The target is the GIY-YIG domain of UvrABC system protein C from Thermotoga sp.

Target sequence: EEPGVYIFKNKGVPIYIGKAKRLSSRLRSYLNPQTEKVFRIVEEADELETIVVMNEREAFILEANLIKKYRPKYNV

Starting minibinder sequence: MTDEERKEIVRDKLEEAAVNPEKLVTMLRLALEVMEEYGINDEEIAKEIRENAEKAKGMGNRITIPMRVFKAMLKILLDAAEDEAEKNQ

Computed backbone of the complex, before any changes:
């Protein structure tokens, strides 16, 4: 189990940030885009960053802080 | 083993590579081996794969992967899995 956050970036700027209880399972959906939004994120991104943390609570906090800081364009 | 099953195994390994630097190094080096074995002649992407395999050795819980390299690794390994399925008809 790899709780953590994933960050899709374009030219150094985060364009989408998410969290997962199991990062490896979550990233599978991006390898097989099911929605137009996911397809656009994967098409636009030039870099993927993953950060494994200790537990789901830390992943939730980190995700929230990163979304507040960067206001990525594909996050609500 | 079916075509679908081979591709699923590759995807599983690539998902693990995105969160484990030792597995990332392994998968990037495997992509280079497949390129050589199958005669895939793209020197720019081979250079990027080598460079990122070296960079991955120093990564820990925070991994950064260029999407170009990740997508290339995915394509190379999935295409190889398809070729294996065609040979086994």
């Amino acid at each position: 189990e790899e709780p953590g956050v994933y960050i899709f970036k374009n030219k150094g700027v985060p364009i989408y940030i998410g969290k997962a209880k199991r990062l490896s399972s979550r990233l599978r959906s991006y390898l097989n885009p099911q929605t137009e939004k996911v397809f656009r994120i994967v098409e636009e991104a030039d870099e993927l960053e993953t950060i494994v943390v200790m537990n789901e609570r830390e992943a939730f906090i980190l995700e929230a802080n990163l979304i507040k800081k960067y206001r990525p364009k594909y996050n609500v | 083993m079916t075509d679908e099953e081979r591709k699923e195994i590759v995807r599983d390994k690539l998902e693990e590579a995105a969160v484990n630097p030792e597995k990332l190094v392994t998968m990037l080096r495997l992509a280079l081996e497949v390129m050589e074995e199958y005669g895939i002649n793209d020197e720019e992407i081979a250079k990027e794969i080598r460079e990122n395999a070296e960079k991955a050795k120093g990564m820990g819980n925070r991994i950064t992967i260029p999407m170009r390299v990740f997508k290339a690794m995915l394509k190379i390994l999935l295409d190889a899995a398809e070729d294996e399925a065609e040979k086994n008809q």

All structures and outcomes described here are computed predictions, not laboratory measurements.

Trial 1 makes V19S in the binder's first helix, where Val19 rests against the target's Glu2, Leu23 and Thr50. The calculation strongly disfavors the mutation, and the start remains the running best. The variant cannot be placed reliably on the target. Serine is smaller and more polar than valine, so it probably gives up useful nonpolar packing around Leu23.

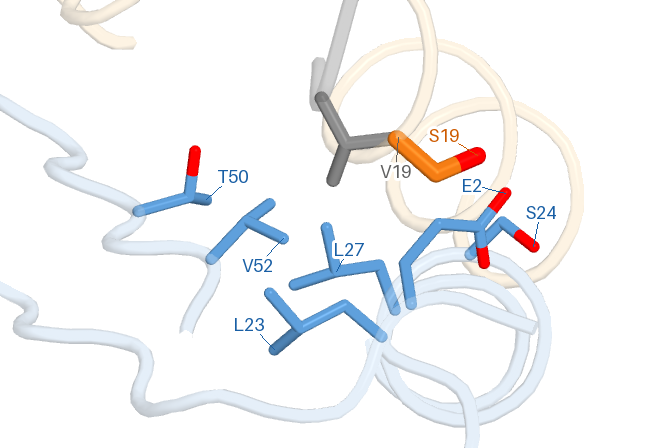
V19S laid onto the earlier pose near target Glu2, Leu23 and Thr50, with the old side chain gray, the new one orange and target residues blue. Here and below, any dashes link polar atoms that lie close in one sampled model; some don't hold up in repeat predictions, and the text doesn't count them.

Trial 2 introduces I63Y in the binder's strand, where Ile63 pairs backbone to backbone with target Thr50. This variant is strongly disfavored and is dropped. Tyr63 keeps the pairing, but binder Ala18 loses its backbone hydrogen bond to Thr50, and target Glu2 trades its contact with binder Val19 for a hydrogen bond with binder Asn20. Although the strand region gains some packing, the bulky ring may shift the first helix out of position.

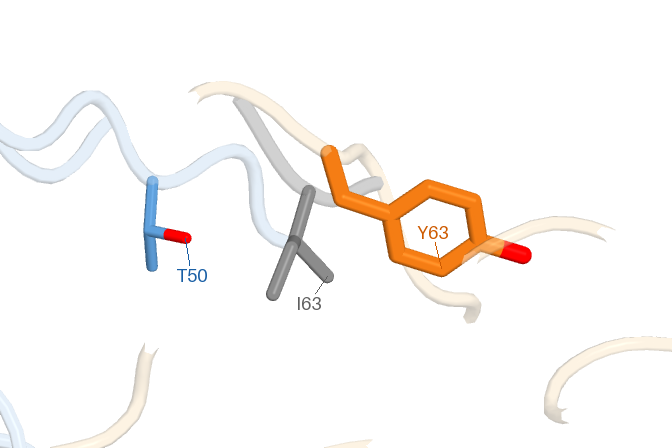
I63Y beside target Thr50.

Trial 3 tests E22K in the binder's second helix, where Glu22 has no lasting contact with the target. The charge reversal is heavily disfavored, so the start stays in place. No dependable model of the complex emerges, and direct contacts do not explain the result.

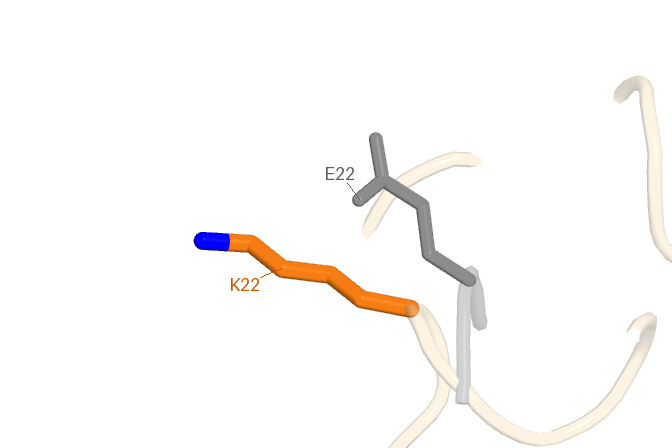
E22K laid onto the earlier pose, with no target residue near enough to draw.

Trial 4 combines A18L and V34T. In the binder's first helix, Ala18 hydrogen-bonds through its backbone to target Thr50, while Val34 in the second helix makes no regular target contact. The pair is favored by the calculation and becomes the running best. Leu18 retains the hydrogen bond and reaches target Leu27 and Leu48, and binder Asn61 gains packing against target Val52. Covering those leucines with a larger hydrophobic side chain is a plausible benefit, though the effects of the two mutations cannot be separated.

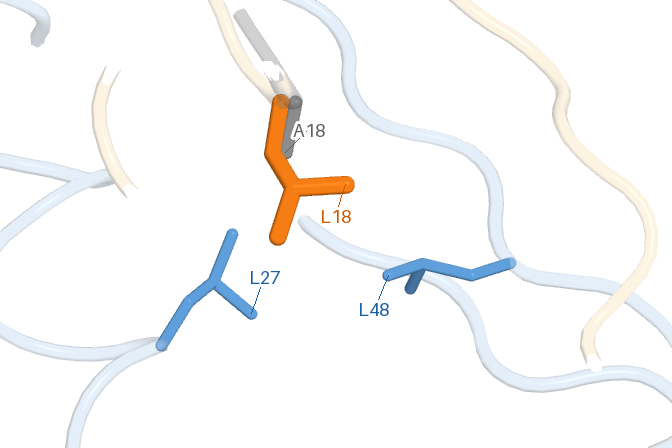
A18L with target Leu27 and Leu48.

Trial 5 makes D3A near the binder's N-terminus, where Asp3 does not engage the target. The calculation is indifferent, and the mutation is not kept. Ala3 also stays out of the interface, which probably explains the tie. Binder Glu15 loses a contact with target Leu31 at no apparent cost.

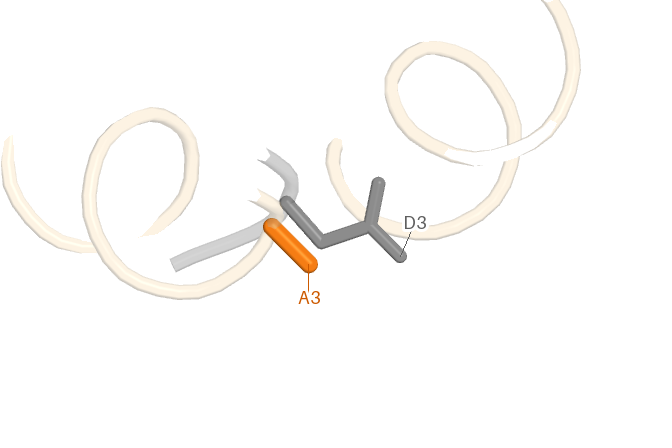
D3A, with no target residue within drawing range.

Trial 6 brings F70L to the binder's fourth helix, where Phe70 lies against target Leu31. The calculation favors leucine, which joins A18L and V34T in the running best. Leu70 still meets Leu31, while binder Glu15 ceases to. The smaller, more flexible side chain may fit this hydrophobic spot more comfortably, but no new contact accounts for the gain.

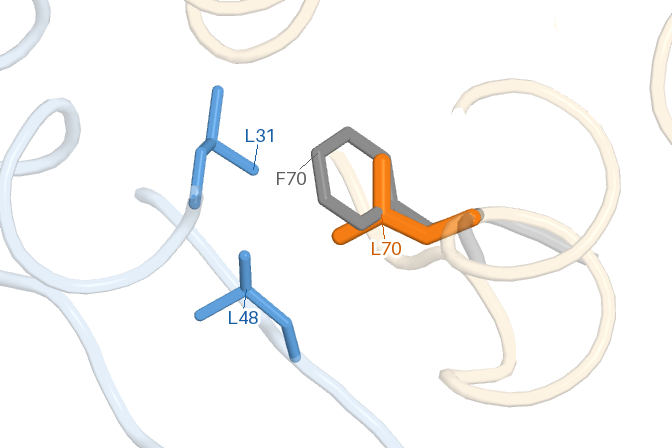
F70L with target Leu31 and Leu48.

Trial 7 pairs N61Q with T64H. Asn61, in the loop before the binder's strand, packs against target Val52 and hydrogen-bonds to its backbone through both main chain and side chain. Binder Thr64 touches target Glu47. The combination is strongly disfavored and is set aside. Gln61 holds only the main-chain bond, while His64 hydrogen-bonds to Glu47 and leans on target Glu49. Packing is gained in places, but is lost between binder Leu18 and target Leu48 and between binder Arg62 and Glu49. Either larger side chain could be disturbing the fit along the target's strand.

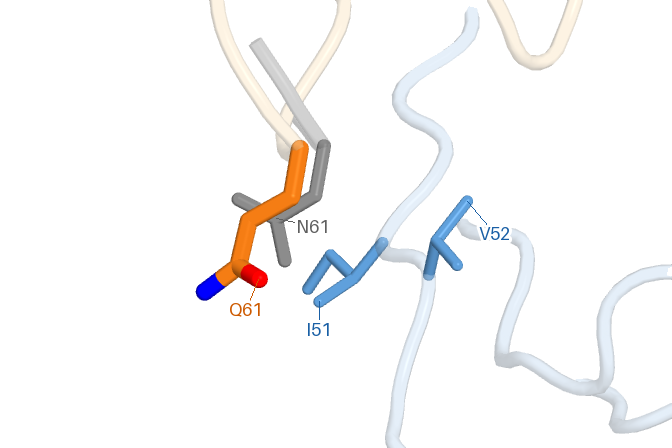
N61Q beside target Ile51 and Val52.

Trial 8 makes E15A in the binder's first helix. Glu15 lies against target Ser24 and Arg28 and forms a salt bridge with the arginine. Alanine is favored by the calculation and is carried into the running best. Ala15 touches the same residues without the salt bridge, binder Arg11 now packs against target Arg28 and Asn32, and binder Lys71 against target Val42. A short side chain probably lets the helices settle together in a way that outweighs the lost charge pair.

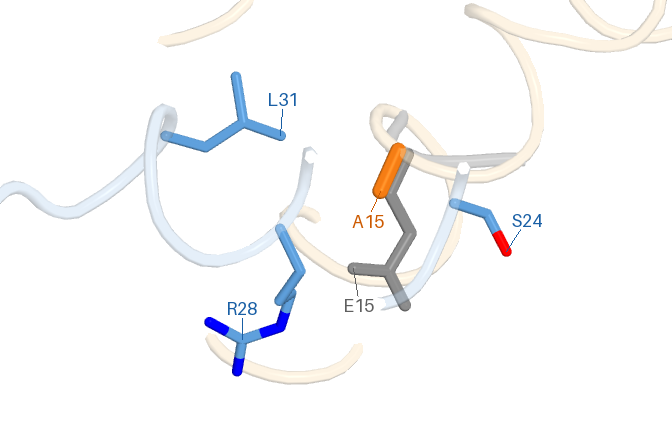
E15A with target Ser24, Arg28 and Leu31.

Trial 9 changes the same position with A15Y, replacing the methyl group that meets target Ser24 and Arg28. The calculation disfavors it, so alanine stays. Tyr15 keeps those contacts, reaches target Leu31 and hydrogen-bonds to target Asn32, but the packing just gained by binder Arg11 and Lys71 disappears. The ring seems to win its own contacts by propping the surrounding surfaces apart.

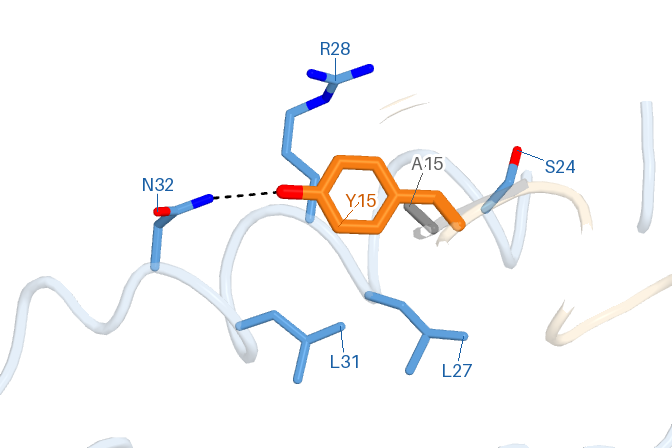
A15Y among target Ser24, Leu27, Arg28, Leu31 and Asn32.

Trial 10 tries N61L at the binder's loop asparagine, which hydrogen-bonds to and packs against target Val52. The variant is neither favored nor disfavored, and Asn61 is retained. Leu61 loses the side-chain hydrogen bond but preserves the backbone pairing and the packing. That suggests the side-chain bond is dispensable when the rest of the fit survives.

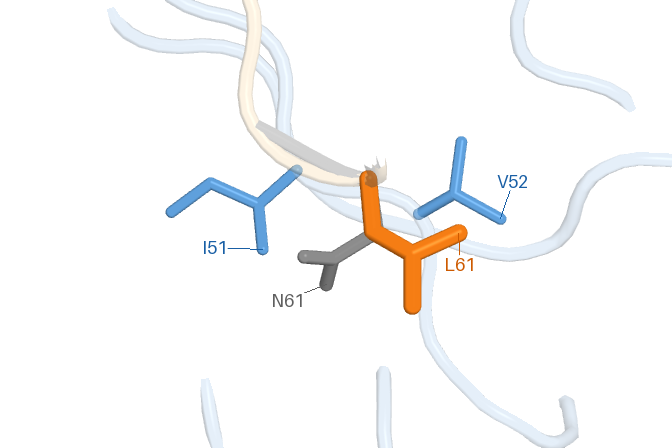
N61L beside target Ile51 and Val52.

Trial 11 places L14Y in the binder's first helix, where Leu14 contacts target Leu31. The calculation rates it level with the running best, which stands. Tyr14 still covers Leu31, and binder Arg11 moves onto that leucine as binder Leu70 leaves it. These and other gains and losses across the interface appear to cancel.

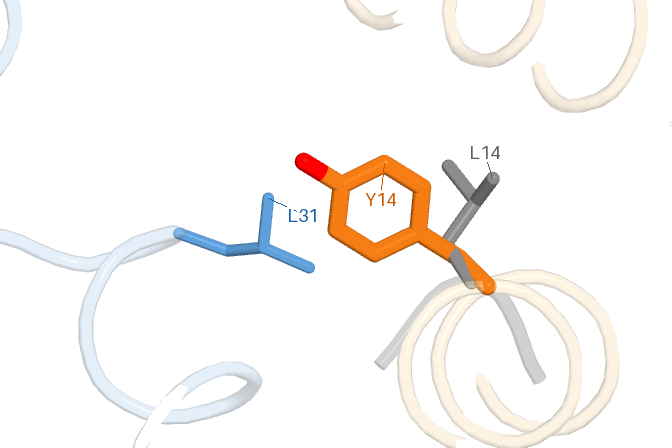
L14Y next to target Leu31.

Trial 12 uses E8Q to neutralize binder Glu8, a first-helix residue salt-bridged to target Arg28. There is no appreciable preference, and Glu8 stays. Gln8 only grazes Arg28, and binder Arg11 also loses its packing there. This salt bridge seems to add little, perhaps because binder Asp12 still offers the arginine a negative charge.

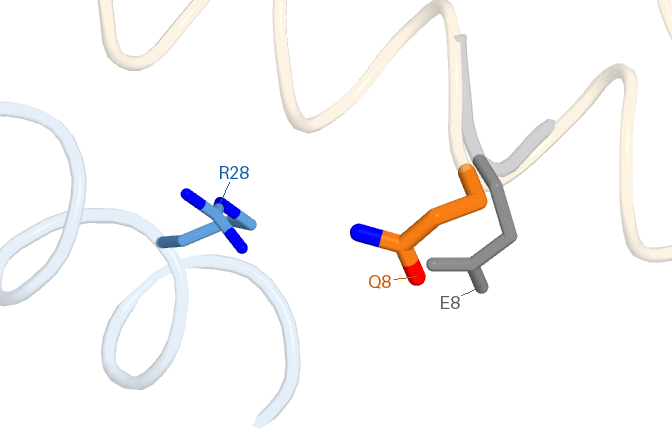
E8Q next to target Arg28.

Trial 13 joins E8K with P66A. Binder Glu8 pairs with target Arg28, while Pro66, at the end of the binder's strand, only brushes target Asp46 and Glu47. Together the mutations are strongly disfavored by the calculation, and both are discarded. The modelled placement is too uncertain to give new contacts. Lysine may repel Arg28, or losing proline's rigidity may loosen the junction between strand and helix, but neither can be singled out.

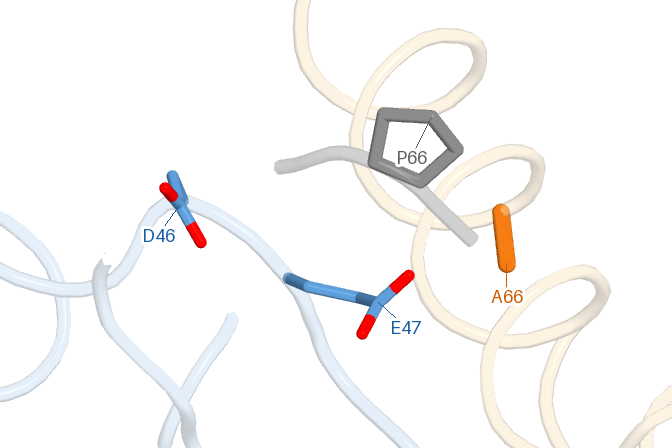
P66A laid onto the earlier pose near target Asp46 and Glu47.

Trial 14 makes R11L and L78I. Binder Arg11 touches target Arg28 and Asn32, bringing like charges close, while Leu78 in the binder's fourth helix has no persistent target contact. The result is essentially a tie, leaving the running best unchanged. Leu11 keeps the arginine's partners and adds target Leu31, which binder Leu74 no longer touches. Any relief from charge repulsion may be offset by that rearrangement or by L78I, which remains outside the interface.

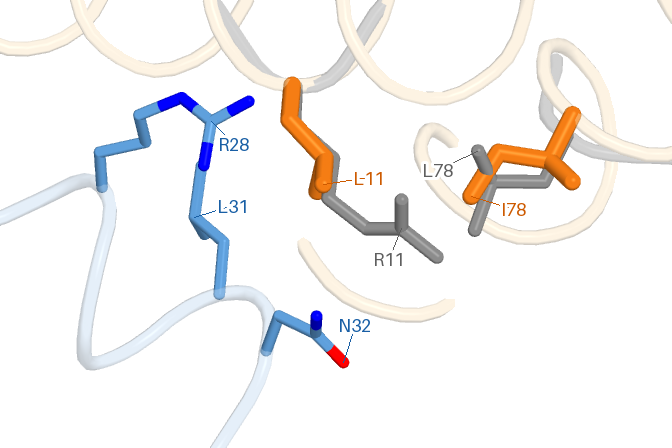
The R11L and L78I variant, with target Arg28, Leu31 and Asn32.

Trial 15 puts E43P into the binder's third helix, at a glutamate with no steady partner on the target. The calculation favors neither version, and the glutamate is kept. Pro43 makes no target contact either. Proline often disrupts helices, but this site appears to accommodate it.

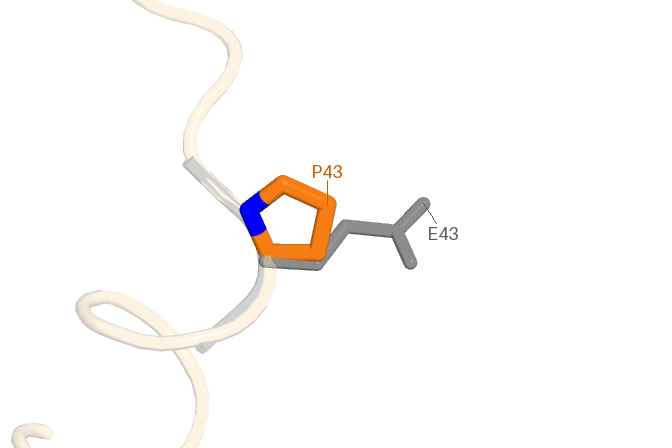
E43P in the binder, with no target residue close enough to show.

Trial 16 tests K71L in the binder's fourth helix. Lys71 lies against target Val42 and hydrogen-bonds to its backbone. The variant comes out about even and is not adopted. Leu71 keeps the packing without the hydrogen bond, suggesting that a hydrocarbon surface is enough here.

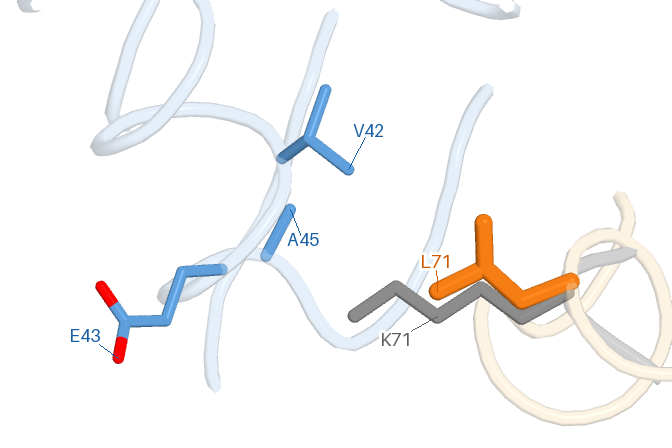
K71L with target Val42, Glu43 and Ala45.

Trial 17 combines R11K and N52Y. Binder Arg11 rests on target Arg28 and Asn32, and Asn52 in the binder's third helix has no consistent target contact. The calculation sees little difference, so neither mutation is carried forward. Lys11 remains against the like-charged Arg28 but loses Asn32, and Tyr52 stays off the target. Binder Glu8 gains a backbone hydrogen bond to Arg28 and binder Ile65 packs against target Leu48, which may balance the loss.

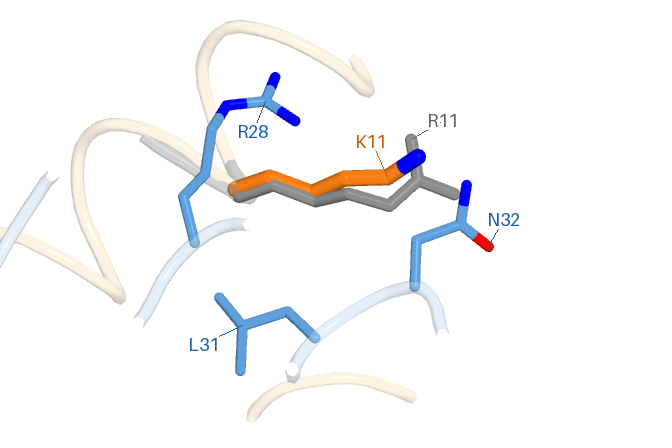
R11K with target Arg28, Leu31 and Asn32.

Trial 18 applies E22K again, now to a running best carrying A18L, V34T, F70L and E15A. Binder Glu22 still has no regular target contact. This time the mutation is neutral in the calculation, and it is not kept. Lys22 does not engage the target either. The contrast with trial 3 suggests that the revised interface can absorb a disturbance that the starting one cannot.

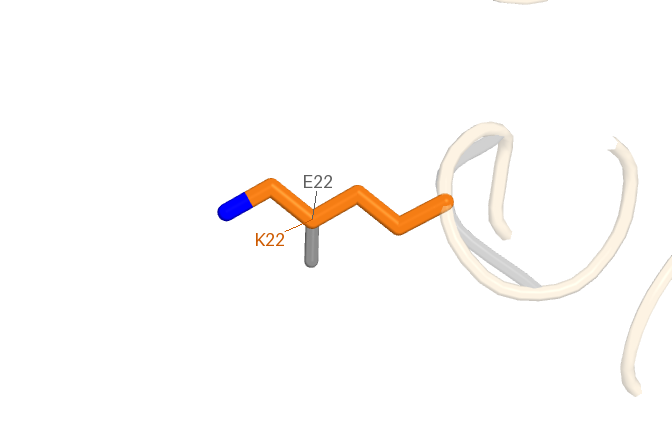
E22K, with no target residue close enough to appear.

Trial 19 makes D12K in the binder's first helix, reversing the charge of an aspartate salt-bridged to target Arg28. The calculation has no clear preference, and Asp12 remains. Lys12 packs against Arg28 as binder Arg11 stops doing so, and binder Ala15 gains contact with target Leu27. As with E8Q, an individual salt bridge to this arginine appears replaceable.

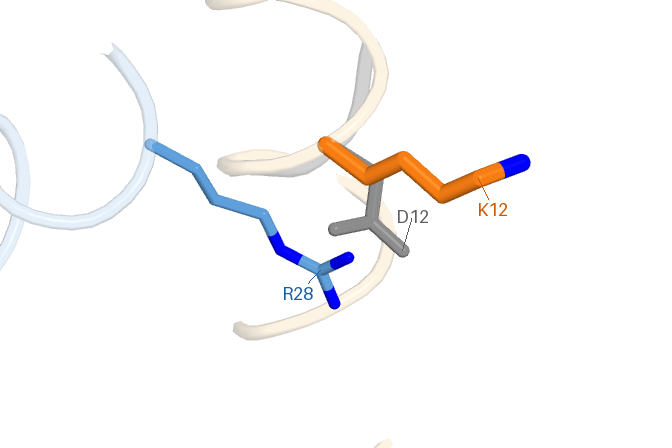
D12K next to target Arg28.

The best design overall is the one from trial 8, carrying E15A, A18L, V34T and F70L. The calculation strongly favors it over the start, and its interface is predicted with confidence.

Final sequence: MTDEERKEIVRDKLAEALVNPEKLVTMLRLALETMEEYGINDEEIAKEIRENAEKAKGMGNRITIPMRVLKAMLKILLDAAEDEAEKNQ

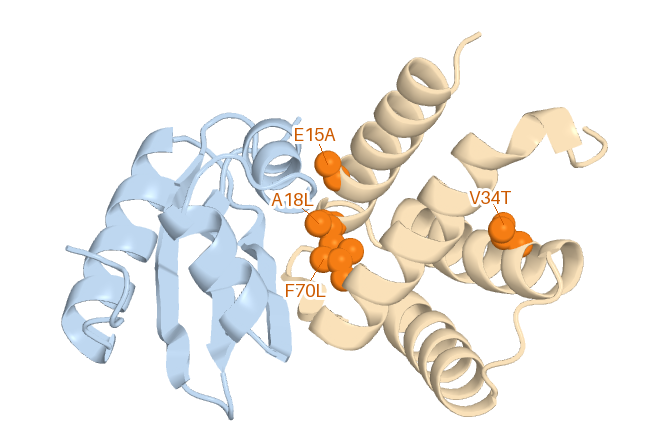
The whole final complex, with the target pale blue, the binder pale orange and side chains that differ from the start shown as orange spheres.

The predictions favor a binder that pairs with the target's strand and packs closely against the neighboring helix. Binder Asn61, Ile63, Ile65 and Met67 make backbone hydrogen bonds to target Val52, Thr50, Leu48 and Asp46, respectively. Met67 also packs around target Phe8 and Ala45, and binder Arg62 forms a salt bridge with target Glu49, though neither position is varied. Binder position 61 accepts asparagine or leucine, both of which keep the packing on Val52.

On the binder's helices, the preference is for nonpolar side chains of the appropriate size: alanine at 15 against target Ser24 and Arg28, valine at 19 against target Leu23, and leucine at 70 against target Leu31. Leucine at 18, favored together with V34T, covers target Leu27 and Leu48. The binder's charged positions 8, 11, 12 and 71 are more forgiving, as each can lose its native charge in at least one variant with little predicted effect.

The predictions argue against tyrosine at binder position 15 or 63, serine at 19, and the pairs N61Q with T64H and E8K with P66A. Even a mutation outside the interface, such as E22K, can be costly in a less favorable background. Overall, they favor an undisturbed strand pairing and snug hydrophobic packing over extra bulk or any one salt bridge to target Arg28.